Designing a nanobody against RecX

The target is the regulatory protein RecX from Desulfuromonadia.

Target sequence: MAREVDSSMHSRPERRRDPLSTALDILSRRDHSEAELARKLRSRGVDAGEIDRIVARLREFGYLDDRRVACRLAESALAQGKMVGARLRVELRRRGIPPELAEEALAQAAAGCDERALVGDLLARKFPGFDPAVADPREKRRVVGWFQRRGFGLSAILEALRCPVDE

Starting nanobody, numbered sequentially along the chain: QVQLVESGGGLVQAGGSLRLSCAASGSTFSNDLVGWYRQAPGKQRELVAAIIGNGRPNYADSVKGRFTLSRDNAKNTVYLQMNSLKPEDTAVYYCNVFSDSDYWGQGTQVTVSS

The two are predicted to dock like this:
Amino acid sequence: MAREVDSSMHSRPERRRDPLSTALDILSRRDHSEAELARKLRSRGVDAGEIDRIVARLREFGYLDDRRVACRLAESALAQGKMVGARLRVELRRRGIPPELAEEALAQAAAGCDERALVGDLLARKFPGFDPAVADPREKRRVVGWFQRRGFGLSAILEALRCPVDE
Amino acid sequence: QVQLVESGGGLVQAGGSLRLSCAASGSTFSNDLVGWYRQAPGKQRELVAAIIGNGRPNYADSVKGRFTLSRDNAKNTVYLQMNSLKPEDTAVYYCNVFSDSDYWGQGTQVTVSS
């Protein structure tokens, strides 16, 4: 049964952006958490009941999955050296990930990650001419600082600099 | 009003194939969420496959690699190609269109004999 609710004084023969089409457009650009999508739909004037209906169906169909968003964000951040630890936790919260799923994603990513090996890998990619055996102290501090600002632990950084893994 | 007509069900031996069709009248599929659900005797209805417009289909883990969902917007029809069928695929299969409301077909029986 189609909803017969067109009580508008003005006919709307053209297909307008309805809430579902808006949600699909948003998702076509990137993955979203449920809270992110709900917020964007609210900002577009979609009422709460309609938002709940859309979010529930998109979750059921697999087009919304907070665990998937959290895991992919954590894995990507680690692989690209963008952020880890506390900074990644803040980003997951900003993206609307529930705290328990955020901690799950962080723990899972950390369990599959050799931080020293990751530092070594990023060092080769981001600083291809850097040789810790011969670099002067100023250059070493610059490289260490770069990793520290992204949340890497100092111990892992220094281990990677002392014992580079040639991989 | 949207009416959904399902077809293509039947009896097939394990390992065989069937192609289900869901044709819509009175509306188009172009911006809708279209899904196939199934319900086996004594079990809860479950989502099998879903597609958004011309986007990438999504599948239940139990059917990935065996079932393929496609659509033909010119015919307002969505297809579910079911290959390598197993007895546990036996169920009534329902077409669902989600838009301004939920629209359901009457279902088509699929029976896979061992």
């Amino acid at each position: 049964m189609a909803r017969e609710v067109d009580s508008s004084m003005h006919s709307r023969p053209e297909r307008r952006r309805d809430p579902l089409s808006t949600a699909l457009d948003i998702l076509s650009r990137r993955d979203h958490s449920e809270a992110e999508l709900a917020r964007k739909l609210r900002s577009r004037g979609v009422d709460a009941g309609e938002i709940d209906r859309i979010v529930a169906r998109l979750r059921e169909f697999g087009y919304l999955d907070d665990r998937r968003v959290a895991c992919r964000l954590a894995e990507s951040a680690l692989a690209q050296g963008k952020m880890v630890g506390a900074r990644l936790r803040v980003e997951l919260r900003r993206r609307g990930i529930p705290p328990e799923l955020a901690e799950e994603a962080l723990a899972q990513a950390a369990a599959g990650c050799d931080e020293r090996a990751l530092v070594g890998d990023l060092l080769a990619r981001k600083f291809p001419g850097f040789d810790p055996a011969v670099a002067d102290p100023r250059e070493k501090r610059r490289v260490v600082g770069w990793f520290q600002r992204r949340g890497f632990g100092l111990s892992a950084i220094l281990e990677a600099l002392r014992c580079p893994v040639d991989e | 009003q949207v009416q959904l007509v399902e077809s293509g069900g039947g009896l097939v031996q394990a390992g065989g194939s069937l192609r289900l069709s869901c044709a819509a009248s009175g509306s188009t599929f172009s911006n809708d969420l279209v899904g196939w659900y199934r319900q086996a005797p004594g079990k809860q209805r479950e989502l099998v496959a879903a597609i958004i417009g011309n986007g990438r289909p999504n599948y239940a883990d139990s059917v990935k690699g065996r079932f393929t969902l496609s659509r033909d917007n010119a015919k307002n029809t969505v297809y579910l190609q079911m290959n390598s069928l197993k007895p546990e695929d036996t169920a009534v299969y329902y077409c669902n269109v989600f838009s301004d409301s939920d629209y359901w077909g009457q279902g088509t029986q699929v029976t896979v004999s061992s």

All structures and binding effects described here come from computation, not measurement.

1. If L33E went into the starting binder's CDR1, would the complex be more or less stable? Prediction: much less stable. Binder L33 rests against target L20, L58 and F61, whereas the glutamate variant finds no reliable binding position. Burying a charge in this greasy patch is probably costly. The starting design remains the current lead.

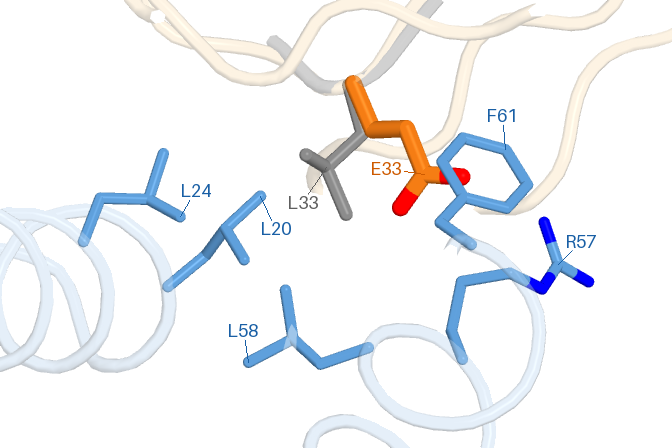
L33E laid onto the earlier pose near target L20, L58 and F61, with the old side chain gray, the new one orange and target residues blue. In every panel, a dashed line is a polar contact in that particular model; the text follows the consensus of the predictions, so the two can differ.

2. What is the verdict on F98V in CDR3: tighter, looser or the same binding? Prediction: looser. The binder's phenylalanine lies against target L20, R53, I54 and R57. With valine, the model cannot place the binder confidently, perhaps because the broad aromatic face is gone.

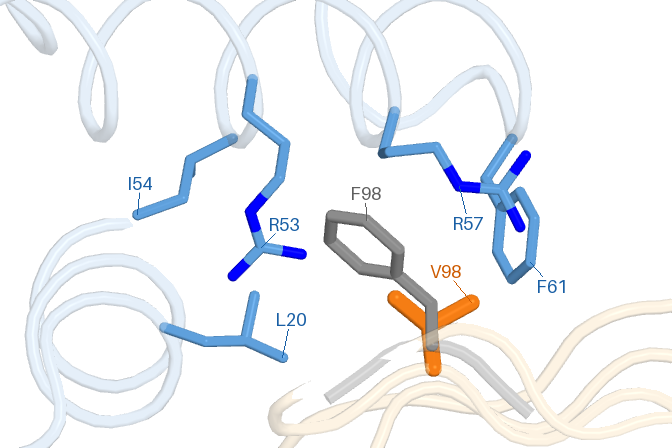
F98V beside target L20, R53, I54 and R57.

3. Would swapping in D100P, in CDR3, be an upgrade for binding? Prediction: no, more of a wash. The aspartate only grazes target R53. Proline settles against target I54 and binder L47 gains contact with target E60, but binder S99 loses its backbone hydrogen bond to target R53. These changes may cancel, and the swap is dropped.

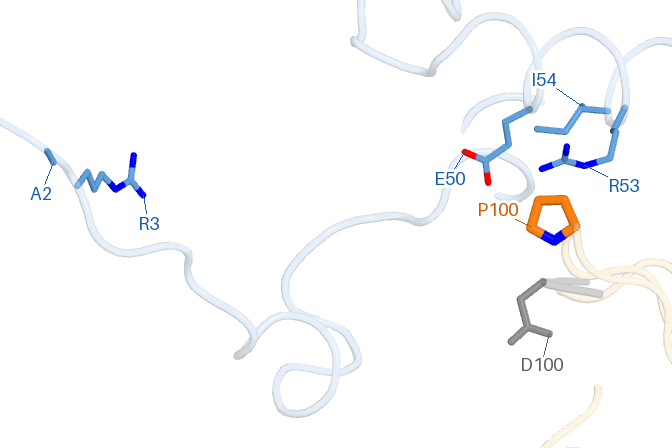
D100P beside target R53 and I54.

4. Weaker or stronger: the binder with L33I? Prediction: stronger. Isoleucine keeps contact with target F61 and trades target L20 and L58 for L24. Binder Y37 also gains a hydrogen bond to target R57, and binder F98 reaches target F61. The branched, still nonpolar side chain seems to seat the surrounding interface better. L33I joins the current lead.

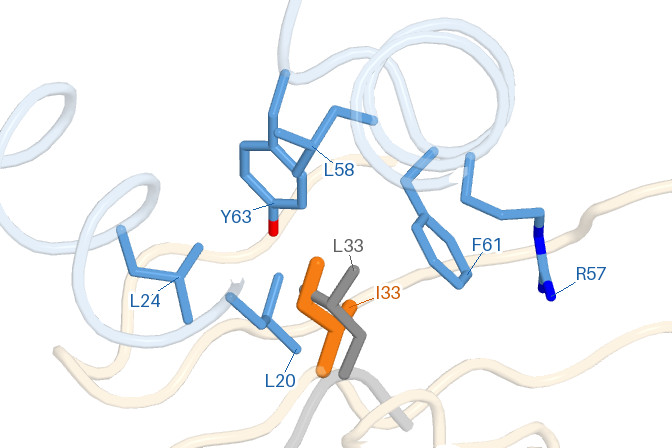
L33I among target L20, L24, L58 and F61.

5. Does the variant combining N58W in CDR2 with F98H and S99T in CDR3 improve binding? Prediction: no, a large regression. In the current lead, binder N58 hydrogen-bonds to the backbone of target F61, binder F98 fills the space by target L20, R53, R57 and F61, and binder S99 bonds through its backbone to target R53. The variant has no dependable placement, and this round cannot single out a cause.

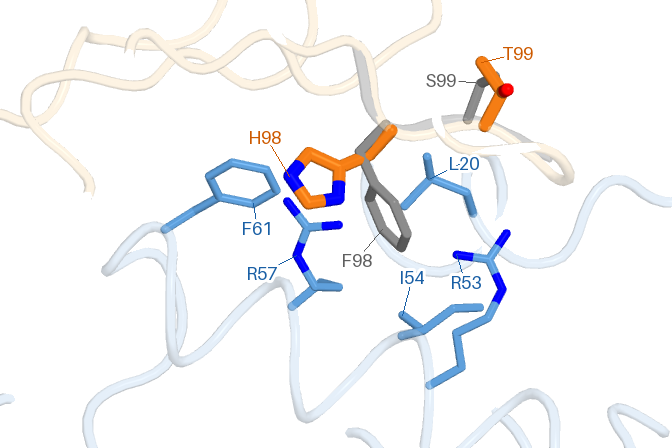
F98H and S99T laid onto the earlier pose near target L20, R53, R57 and F61.

6. With S99D in the binder, would the complex be more or less stable? Prediction: far less stable. The serine's hydrogen bond to target R53 uses the backbone, which aspartate also has, yet no convincing complex emerges. The new charge may be repelled by nearby target D18, or may disturb the loop.

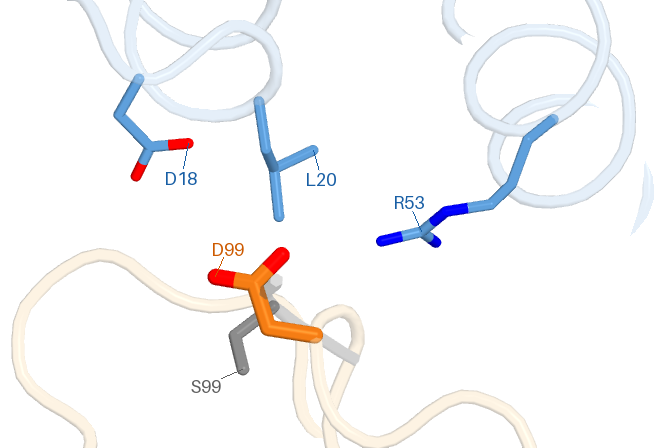
S99D laid onto the earlier pose near target D18, L20 and R53.

7. Tighter, looser or the same with N31K in CDR1? Prediction: about the same. The asparagine only skims target D18, L20, S21 and L24, and lysine just brushes L20 and L24. So marginal a position probably has room for either. The current lead keeps N31.

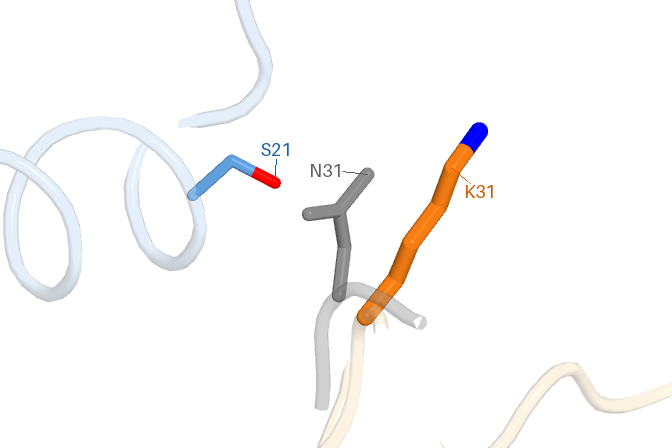
N31K beside target S21.

8. Suppose F98I is swapped in: is that an upgrade? Prediction: no, a steep downgrade. The ring's contacts with target L20, R53, R57 and F61 give way to an uncertain binding position. Isoleucine is also hydrophobic, so this site appears to need shape as well, plausibly a flat ring to lie along the arginines.

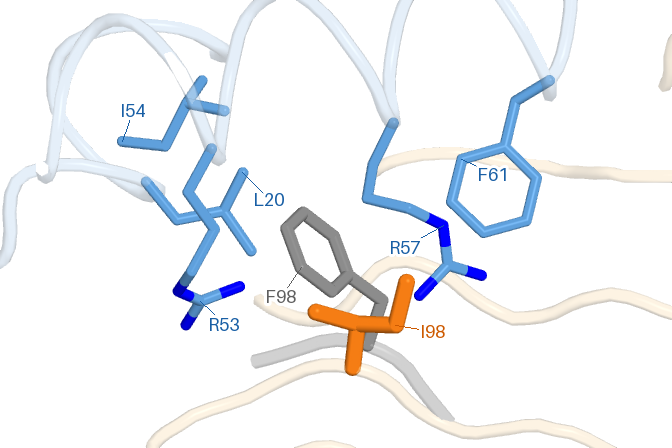
F98I laid onto the earlier pose near target L20, R53, R57 and F61.

9. Is the binder weaker or stronger with G53S in CDR2? Prediction: stronger. The glycine has no consistent contact with the target. Serine lightly touches target L24, and binder N31 gains a hydrogen bond to target S21. Since serine is less flexible than glycine, it may help by steadying the loops. G53S is carried forward.

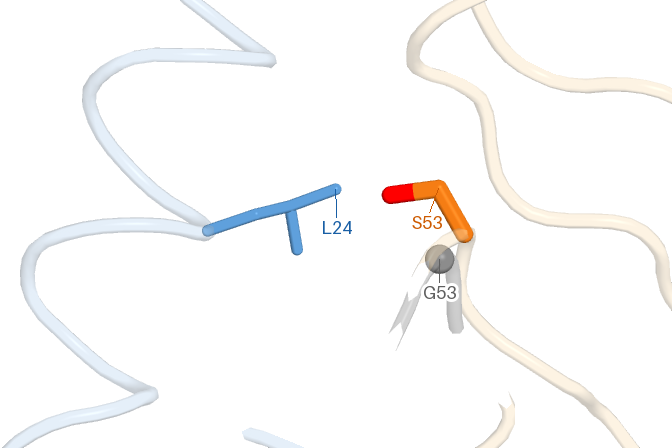
G53S beside target L24.

10. Do I33E, F98L and D100N together represent an improvement? Prediction: no, a major regression. Binder I33 and F98 both lean on target L20 and F61, while the backbone of binder D100 bonds to target R53 in the current lead. The variant cannot be placed with confidence. Glutamate at 33 is a suspect, given round 1, but the swaps are not separated here.

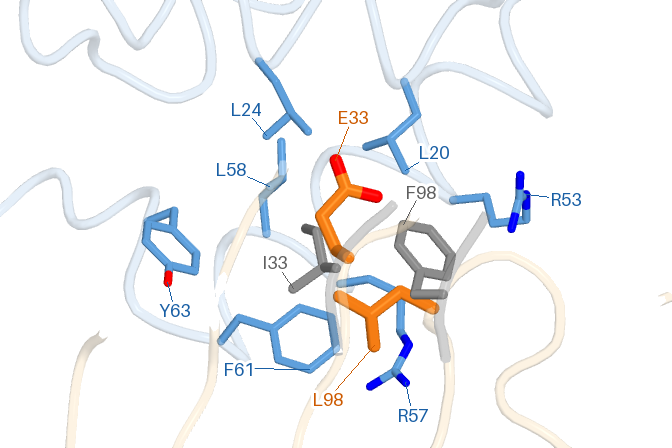
F98L and I33E laid onto the earlier pose near target L20, L24, R57 and F61.

11. If G35H went into CDR1, would the complex be more or less stable? Prediction: much less stable. The binder's glycine makes only glancing contact with target F61, and histidine leaves the binding position unresolved. Having no side chain may be what matters here, since it leaves room for the target's ring.

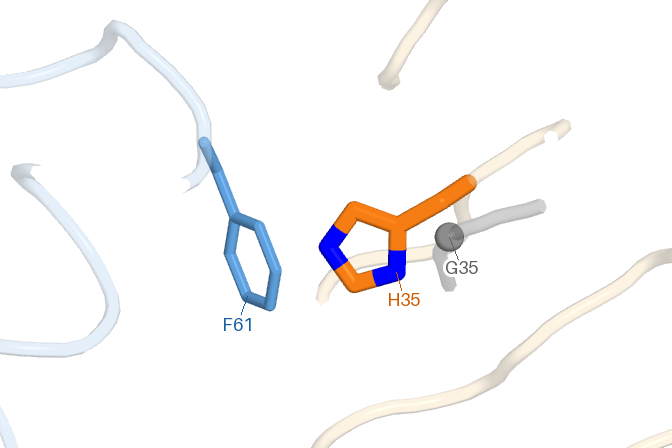
G35H beside target F61.

12. What is the verdict on F98H alone? Prediction: much looser. Histidine still meets target R57 and F61 but lets go of target L20 and R53, and binder S99 loses its backbone bond to target R53. A smaller, more polar ring apparently cannot cover the same surface.

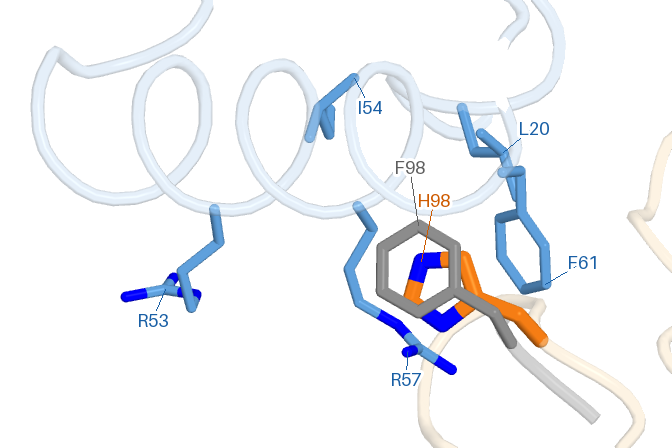
F98H among target L20, R53, R57 and F61.

13. Would I52D in CDR2 be an upgrade? Prediction: no, roughly a wash. Aspartate keeps isoleucine's contacts with target L24 and Y63 and adds a backbone hydrogen bond to Y63. Binder I33 also reaches target Y63, and binder R56 bonds to the backbone of target L27. The cost of a charge beside nonpolar residues may offset these gains. The current lead keeps I52.

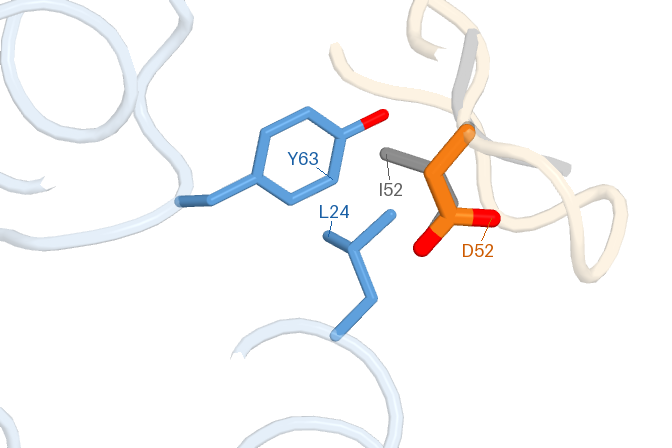
I52D beside target L24 and Y63.

14. Weaker or stronger with N58L? Prediction: weaker. Leucine sits against target G62 and Y63 as the binder's asparagine does, but its side chain cannot hydrogen-bond to the backbone of target F61. With the packing preserved, that missing bond is the likely cause.

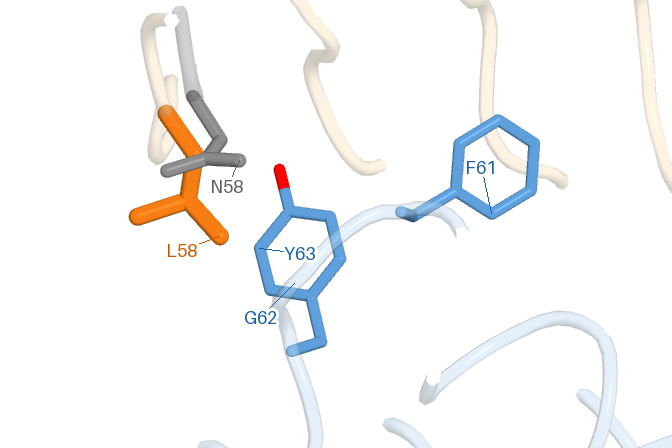
N58L beside target F61, G62 and Y63.

15. Does the variant with I33V, I52G and N58L improve binding? Prediction: no, a large regression. Binder I33 and I52 together cover target L20, L24, F61 and Y63, and binder N58 bonds to the target's backbone. The variant yields no trustworthy complex. Trimming both isoleucines may compound the loss predicted for N58L, though each swap's share is unknown.

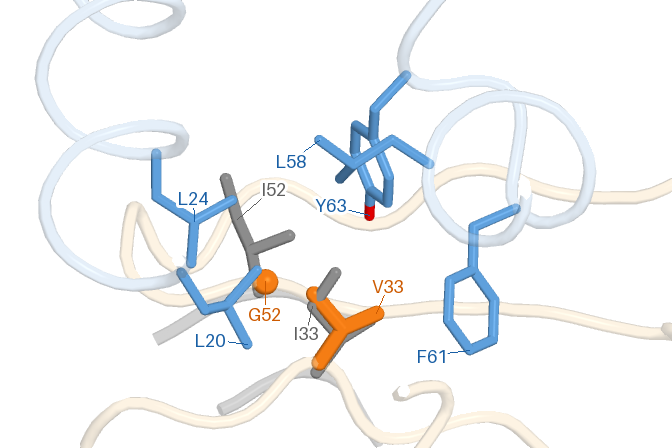
I33V and I52G laid onto the earlier pose near target L20, L24, F61 and Y63.

16. With D102Q in CDR3, would the complex be more or less stable? Prediction: far less stable. The aspartate forms a salt bridge with target R57, which neutral glutamine merely brushes. Binder Y37 also loses its hydrogen bond to target R57, and binder N31 its packing against target S21. The negative charge probably holds the arginine in place for its other partners.

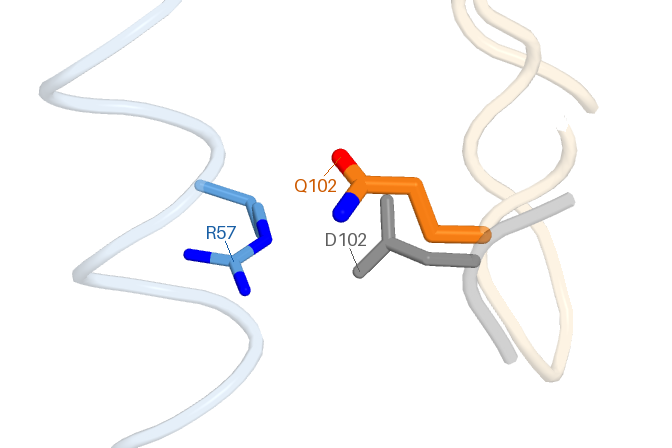
D102Q beside target R57.

17. Tighter, looser or the same with F98A? Prediction: looser. Alanine touches only target F61, and the hydrogen bonds from binder Y37 to target R57 and from binder S99 to target R53 disappear. The ring seems to support its neighbours too. The contacts do not explain why alanine costs less than histidine.

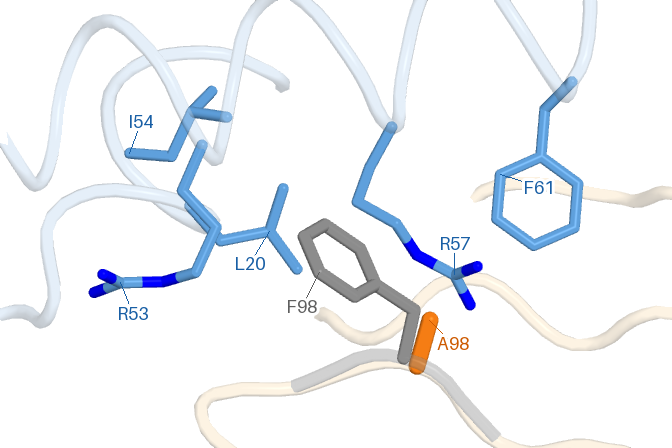
F98A among target L20, R53, R57 and F61.

18. Suppose N31K, I52D and S99G go in together: is that an upgrade? Prediction: yes, an upgrade. Binder K31 gives up asparagine's hydrogen bond to target S21 and only skims that area. Binder D52 adds a backbone bond to target Y63, which binder I33 now touches, and binder G99 keeps the backbone bond to target R53. Binder D100 comes near the like charge of target D18. N31K and I52D each made little predicted difference earlier, but S99G is never tested alone, so the credit belongs to the combination. All three are kept.

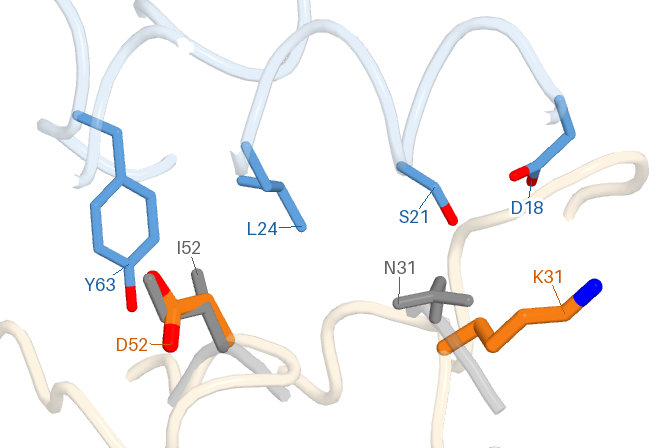
N31K and I52D beside target D18, S21, L24 and Y63.

The best design overall carries N31K, L33I, I52D, G53S and S99G. It is predicted to bind far better than the starting nanobody, with moderate confidence in the modelled interface.

Final sequence: QVQLVESGGGLVQAGGSLRLSCAASGSTFSKDIVGWYRQAPGKQRELVAAIDSNGRPNYADSVKGRFTLSRDNAKNTVYLQMNSLKPEDTAVYYCNVFGDSDYWGQGTQVTVSS

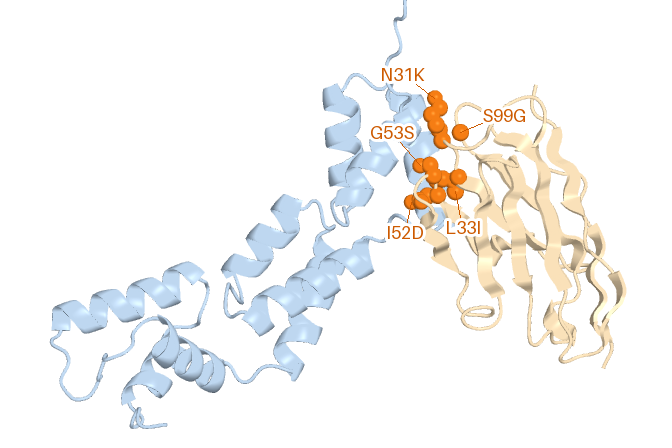
The final complex, with the target pale blue, the binder pale orange and side chains that differ from the start as orange spheres.

Against this target, the predictions favor nonpolar cover for the helical patch of target L20, L24 and F61. On the binder, that means isoleucine at 33 and above all phenylalanine at 98, which no tested replacement matches. Framework residues Y37 and L47 also flank target F61.

Around that patch, they favor specific polar partners. Target R57 pairs with the negative charge of binder D102, backed by hydrogen bonds from binder Y37 and N96. Binder N58 bonds to the backbone of target F61, and binder positions 50, 52 and 56 make backbone hydrogen bonds with target Y63. Serine is preferred to glycine at binder 53, while binder 31, 52 and 100 tolerate some variation.

The predictions argue against a negative charge at binder 33 or 99, a bulky side chain in place of G35, and giving up the ring at 98, the hydrogen bond at 58 or the charge at 102.